# Designing a helical minibinder for LolB

A phenylalanine in a loop marks this site on LolB, a bacterial outer-membrane lipoprotein. Beside it lie leucine-rich strands and a short stretch of helix. All structures and binding outcomes here were predicted by a model, and none was measured.

Target sequence: MRAAAAAVAAAALLQGCATPPVADEGLPWTSGRLVVRVDASDAQAARSLDADFDLRGDDEQGELRLSTPFGTRLARARWTRDQALLDLGQGETRYPDLESLSRAAVGEVLPLRALPDWLAGRPWPGAATQEDPQGFVQLGWQVSLVRFAEGRIEALREPPPRVLVRVRLHPAP

Starting binder sequence: SLSPEERRKFLREFREELEKIAEKSPEKVRIQFIIAALKQLEKNGDEAALPFFPFSFLSLSRETQKAIKDAFYEALKKLQ

Predicted starting complex, target first:
């Protein structure tokens, strides 16, 4: 135990120390404007959020940052296959998945797991796809790619309640 | 309206009341979103954070909305 455990611990520390301490993981960011609109229901008034976002990674490991238009960060979500973490400026809160995170944070289940693929103009491989003239349907969301060449993606979920997620991608440098 | 000092005191008092509400609420995270927006206004004066308040607020139960409105008026009283 003691010699083997020490060797394993030392190897883990050496691997961590050998990794460059770069905050930037080298994964490309997709950035833009995000709008979420939730229609009124019997229980809640209509509401809308407009924020800047930065997204990197994929459905297995990724990060979404929300900011004001002036660049002040308000929220950061990070995920793996096994958990999702939300940081609102006071440390991370753990959730079993992105669905529970979005339900807690926004009051609706949002398509965060599929978002990296949808913003790349493609269906998420982790869900069944129904073809649609304007794009596709996944997870109960109609995804429109009509203006994808202009960097615009929309995802619509029908009631109850109707939810619209609209993205406008920033041009690549 | 409020002087800069009165505004800072109001935001601090209101945020502190919201923290108490959040501690006891099943809707804690959405209240914490509001708190985060208020902290940015308090700390940086970033009024662009204000729209996040109604987005989160309107997602809350009517009982929680009332508690928050009551906290708003309590914080105003403490300015006097």
């Amino acid at each position: 135990m003691r010699a083997a455990a020490a060797a394993v611990a030392a190897a883990a520390l050496l691997q961590g120390c050998a990794t460059p301490p770069v905050a930037d993981e080298g994964l490309p960011w997709t950035s833009g404007r995000l709008v979420v609109r939730v229609d009124a229901s019997d229980a809640q008034a209509a509401r809308s959020l407009d924020a800047d976002f930065d997204l990197r990674g994929d459905d297995e490991q990724g990060e979404l940052r929300l900011s004001t238009p002036f660049g002040t960060r308000l929220a950061r979500a990070r995920w793996t296959r096994d958990q999702a973490l939300l940081d609102l400026g006071q440390g991370e809160t753990r959730y079993p998945d992105l669905e529970s995170l979005s339900r807690a944070a926004v009051g609706e289940v949002l398509p965060l797991r599929a978002l990296p693929d949808w913003l790349a103009g493609r269906p998420w491989p982790g869900a069944a796809t129904q073809e649609d003239p304007q794009g596709f349907v996944q997870l109960g969301w109609q995804v429109s790619l009509v203006r994808f060449a202009e960097g615009r993606i929309e995802a619509l979920r029908e009631p109850p309640p109707r939810v619209l997620v609209r993205v406008r991608l920033h041009p690549a440098p | 309206s409020l002087s800069p000092e009165e505004r800072r005191k109001f935001l601090r008092e209101f945020r502190e009341e919201l923290e108490k509400i959040a501690e006891k609420s099943p809707e804690k995270v959405r209240i914490q979103f509001i708190i985060a927006a208020l902290k940015q206004l308090e700390k940086n004066g970033d009024e662009a954070a204000l729209p996040f308040f109604p987005f989160s607020f309107l997602s809350l139960s009517r009982e929680t909305q009332k508690a928050i409105k009551d906290a708003f008026y309590e914080a105003l009283k403490k300015l006097q």

The 80-residue binder met LolB through helices 2 and 3 and the loop between them. Each step altered the current lead, the best design up to that point, and every change refers to a binder residue.

## Step 1: K28D, K39R, A48S

Lys28 had no lasting contact, Lys39 grazed LolB's Gln90, and Ala48 rested against LolB's Thr68 and Phe70. The variant was predicted to be a much worse binder than the starting design. The model could not place it reliably, leaving no contacts to explain the loss.

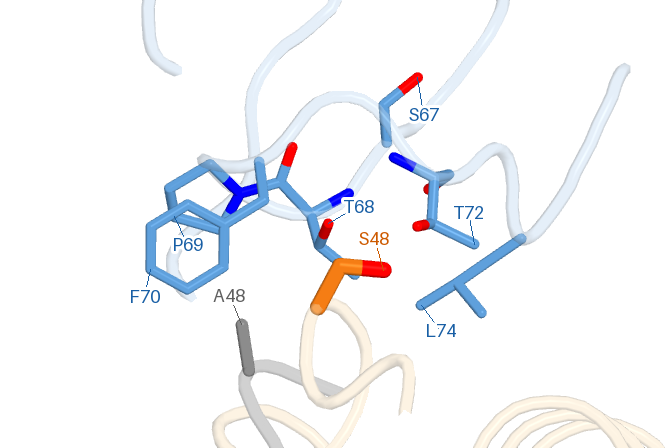
A48S overlaid on the earlier pose near LolB's Thr68 and Phe70, with the old side chain gray, the new one orange and target residues blue. Only one of the repeated predictions is pictured each time, with dashes for its possible hydrogen bonds; a bond that most other predictions lack is treated as absent in the text.

## Step 2: A36N, K39R, R62K

Ala36 brushed LolB's Leu74 and Leu88, Lys39 its Gln90, and Arg62 its Asp42. Per the model, these changes probably enhanced recognition, and the variant became the current lead. Asn36 hydrogen-bonded to the backbone of both leucines, Arg39 lay against Gln90, and Lys62 stayed clear. An amide suits exposed backbone, which may explain the gain, though no change was isolated.

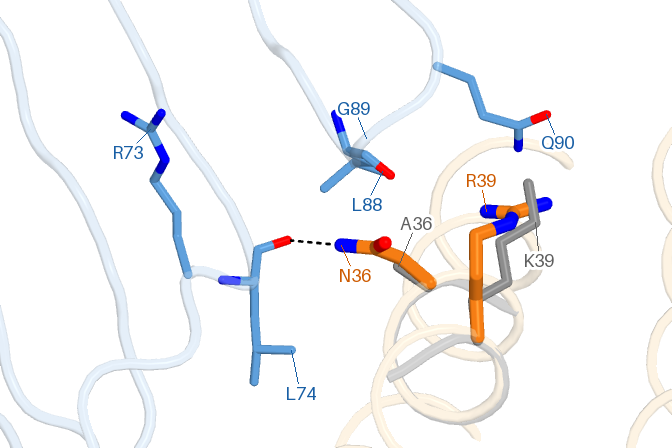
A36N and K39R beside LolB's Leu74, Leu88 and Gln90.

## Step 3: F33L, A48S, F55L

Phe33 lay on LolB's Ala75 and Leu88, and Ala48 on its Thr68 and Phe70. Phe55 covered the target's Val36, Arg47, Ser48, Leu49 and Val106. With these changes, predicted affinity fell steeply. No dependable pose emerged, perhaps because leucines could not cover the surface the rings had.

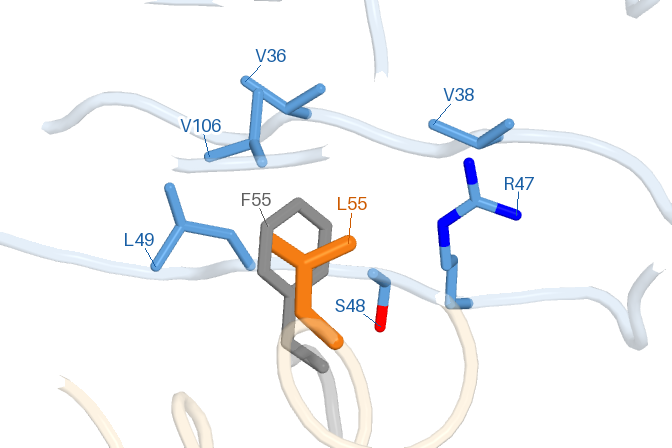
F55L among LolB's Val36, Arg47, Leu49 and Val106.

## Step 4: N36V, R39N, K62W

Asn36 bonded to the backbone of LolB's Leu74 and Leu88, Arg39 met its Gln90, and Lys62 was free. Modelled binding probably deteriorated sharply. Val36 still touched both leucines, but its side chain could not hydrogen-bond, a likely cost. Neither Asn39 nor Trp62 engaged the target.

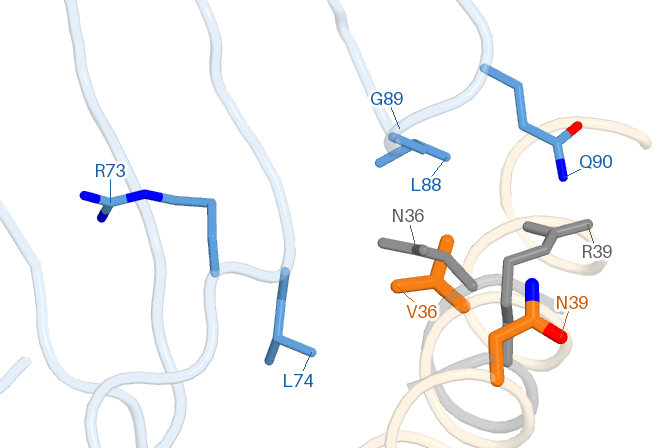
N36V and R39N near LolB's Leu74, Leu88 and Gln90.

## Step 5: A37P, L58V, S59T

Ala37 skimmed LolB's Leu74, Leu58 and Ser59 leaned on its Arg47, and Ser59 also made a backbone hydrogen bond with its Gln44. I'd call this set a heavy loser for predicted binding. Pro37 met Leu74, and Val58 and Thr59 kept Arg47, but the binder's Val29 and Arg30 lost contacts. Proline may have distorted helix 2, which carries both.

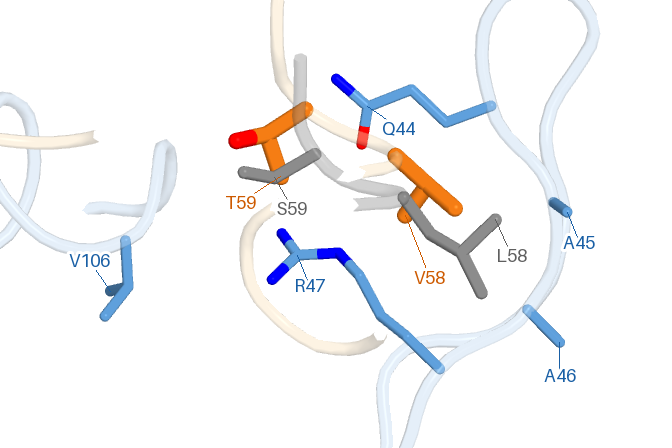
S59T and L58V beside LolB's Gln44 and Arg47.

## Step 6: N44T, A48S, K69L

Asn44 just reached LolB's Thr72, Ala48 sat on its Thr68 and Phe70, and Lys69 made no contact. The variant was a worse predicted binder than the current lead. Ser48 added a hydrogen bond to Thr68, while Thr44 and Leu69 stayed off the target. The binder's Asn36 lost its bond to LolB's Leu74, possibly offsetting the new one.

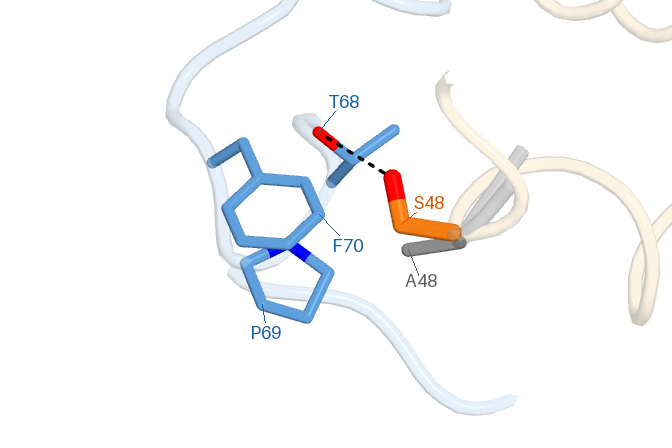
A48S against LolB's Thr68, Pro69 and Phe70.

## Step 7: F33Y, R39N, F55I

Phe33 touched LolB's Ala75 and Leu88, Arg39 its Gln90, and Phe55 the patch around its Leu49. Per the model, these changes probably impaired recognition severely. The pose was too uncertain to read, though an added hydroxyl at 33 or a missing ring at 55 could have disturbed the hydrophobic fit.

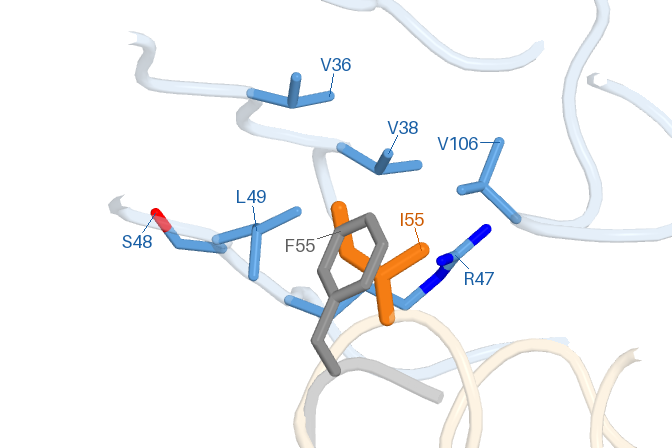
F55I overlaid on the earlier pose near LolB's Val36, Leu49 and Val106.

## Step 8: S56I

Ser56, in helix 3, had no persistent contact with LolB. With this change, computed affinity climbed, and the variant became the current lead. Ile56 reached the target's Val106, also touched by the binder's Phe55. Extending that hydrophobic cluster likely outweighed the lost contact between the binder's Val29 and LolB's Ala105.

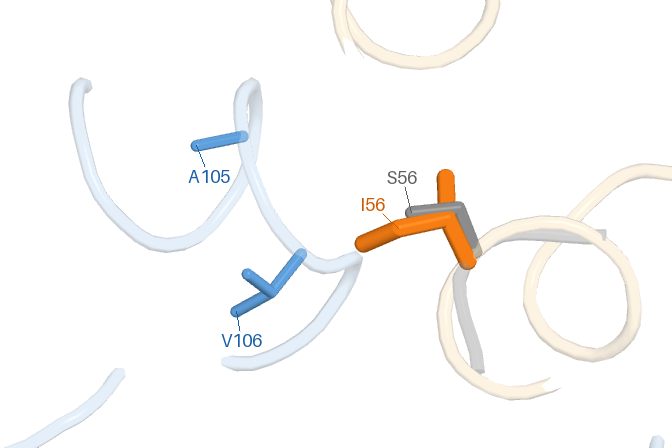
S56I next to LolB's Ala105 and Val106.

## Step 9: E17K, A48S, D70E

Glu17 and Asp70 were off the interface, while Ala48 met LolB's Thr68 and Phe70. Predicted binding probably deteriorated greatly. Ser48 kept only Thr68, the other new residues made no contact, and helix 2 loosened its hold. Every variant with Ser48 had fared poorly, suggesting a preference for nonpolar alanine, although serine was never tested alone.

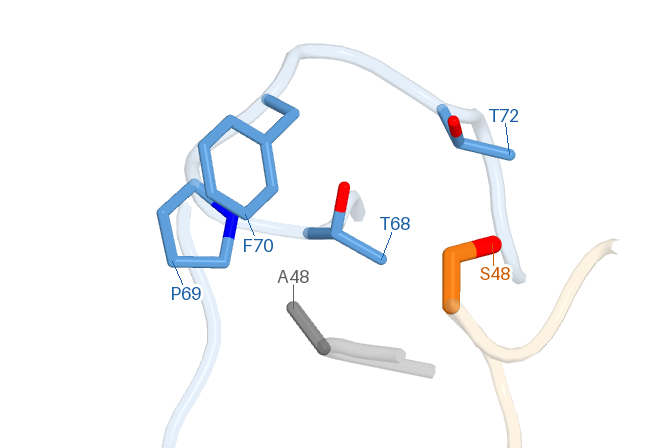
A48S near LolB's Thr68, Phe70 and Thr72.

## Step 10: P54R, L58P, L79A

Only Leu58 touched the target, at Arg47; Pro54 and Leu79 did not. I'd call this set a winner for predicted binding, and it became the current lead. Pro58 met LolB's Ala45 as well as Arg47, and the binder's Phe52 gained LolB's Ser67 and Thr68. Arg54 and Ala79 made no contacts. Relocating the proline may have reseated helix 3.

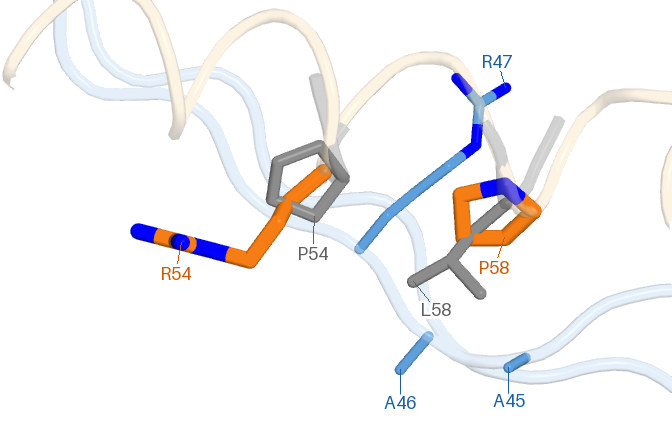
L58P and P54R with LolB's Ala45, Ala46 and Arg47.

## Step 11: F33M, N44F, A49S

Phe33 spanned LolB's Leu74, Ala75 and Leu88, Asn44 grazed its Thr72, and Ala49 touched its Leu74. The model rated the variant a worse binder than the current lead. Met33 kept Leu88 but traded the others for Ala105, while Phe44 and Ser49 made only glancing contact. Thinner cover over Leu74 was a plausible cause.

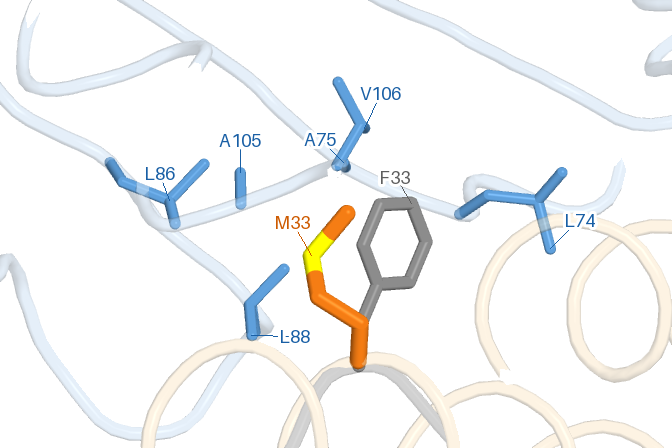
F33M among LolB's Leu74, Ala75, Leu88 and Ala105.

## Step 12: R30V, N44H, F52I

Arg30 ran along LolB's Ala105, Val106 and Gly107, and Asn44 brushed its Thr72. Phe52 sat among the target's Leu49, Ala51, Ser67, Thr68 and Leu74. Per the model, recognition probably suffered badly. No trustworthy pose was found; the smaller residues at 30 and 52 may have fallen short of their partners.

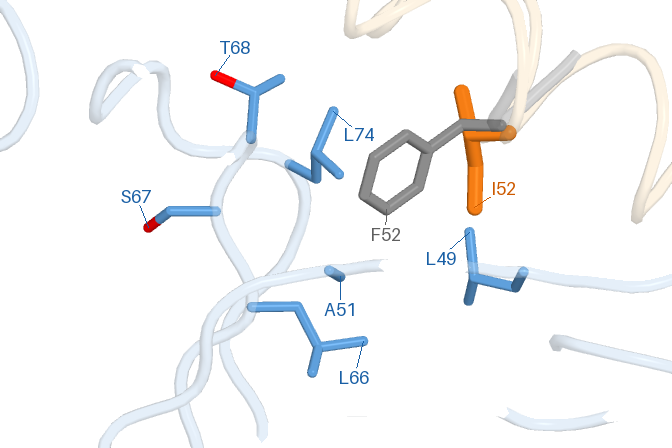
F52I among LolB's Leu49, Ala51, Thr68 and Leu74.

## Step 13: N44T, A49H, P58M

Asn44 skimmed LolB's Thr72, Ala49 met its Leu74, and Pro58 its Ala45 and Arg47. With these changes, expected affinity dropped a long way. His49 kept Leu74, Met58 kept only Arg47, and Thr44 made no contact. The binder shifted, perhaps because histidine crowded a space suited to alanine.

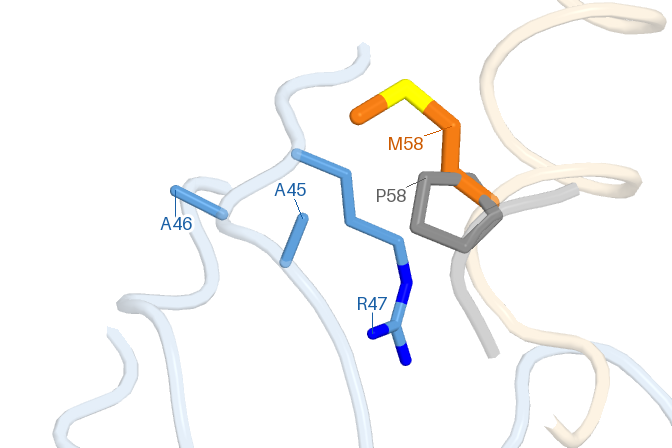
P58M beside LolB's Ala45 and Arg47.

## Step 14: V29E, D46E, S59L

Val29 touched LolB's Ala104, and Asp46 hydrogen-bonded to its Thr68 and Thr72. Ser59 hovered near the target's Arg47 and Val106. Modelled binding probably deteriorated substantially. Glu46 kept both bonds and Leu59 settled on LolB's Arg47, Val106 and Gly107, but Glu29 left Ala104. The binder's Arg30 lost its hold on LolB's Ala105 through Gly107, possibly displaced by the leucine.

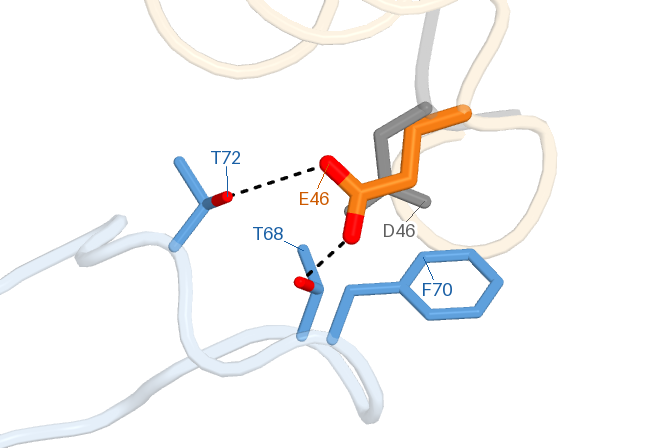
D46E facing LolB's Thr68, Phe70 and Thr72.

## Step 15: F33I, N36D, F52H

Phe33 and Phe52 both touched LolB's Leu74, from neighboring patches, and Asn36 bonded to the backbone of its Leu74 and Leu88. I'd call this set a major loser for predicted binding. Ile33 left Leu74 and Ala75, and His52 retained only the target's Leu49 and Leu74. Asp36 lost the hydrogen bonds, probably because a carboxylate cannot donate to backbone carbonyls.

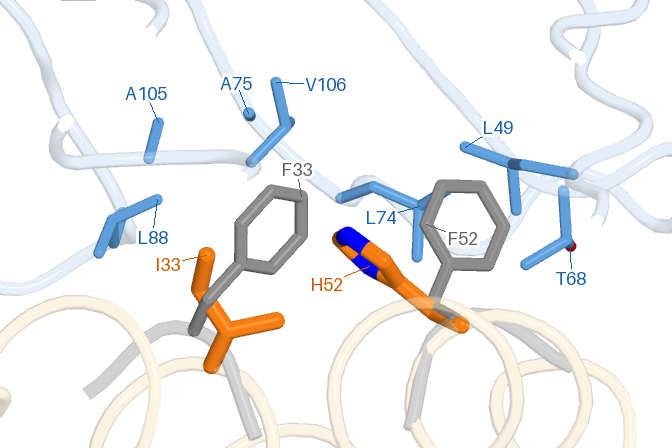
F52H and F33I with LolB's Leu49, Leu74, Leu88 and Ala105.

## Step 16: F55V

Phe55 covered LolB's Val36, Arg47, Ser48, Leu49 and Val106, with a backbone hydrogen bond to Arg47. The variant was predicted to be a far worse binder than the current lead, and could not be placed with confidence. This lone change suggested that the patch needed a broad ring, consistent with the leucine and isoleucine variants.

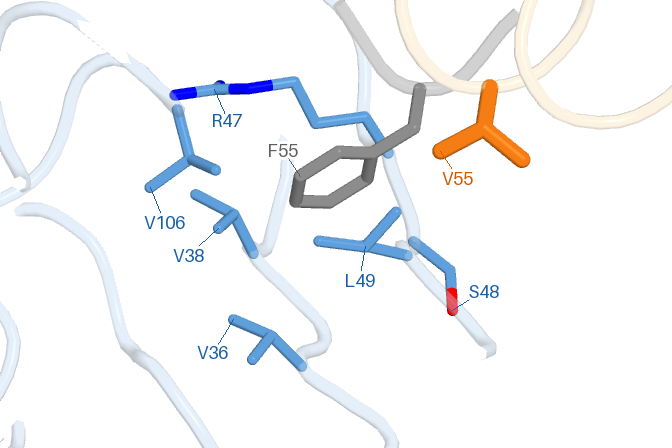
F55V among LolB's Val36, Arg47, Leu49 and Val106.

## What LolB wants from a binder

The best design came from step 10 and carried A36N, K39R, P54R, S56I, L58P, R62K and L79A. Its interface was modelled confidently, and its predicted binding far exceeded the starting design's.

Final binder sequence: SLSPEERRKFLREFREELEKIAEKSPEKVRIQFIINALRQLEKNGDEAALPFFRFIFPSLSKETQKAIKDAFYEALKKAQ

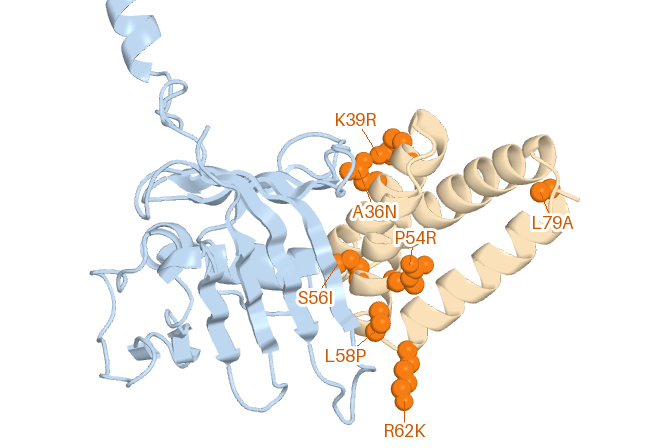
The final complex, with LolB pale blue, the binder pale orange and side chains differing from the start as orange spheres.

The predictions favored phenylalanines at binder positions 33, 52 and 55, covering the hydrophobic surface around LolB's Leu49, Leu74, Leu88 and Val106, with Ile56 extending the cover. Only positions 55 and 56 were tested alone.

Around that core, they favored the binder's Asn36 bonding to target backbone, Asp46 to LolB's Thr68 and Thr72, and Arg30 reaching along its Ala105 through Gly107. Small nonpolar residues suited binder positions 48 and 49, and proline suited 58. The predictions argued against replacing the phenylalanines, removing the amide at 36, putting polar groups at 29, 48 or 49, and placing proline within helix 2.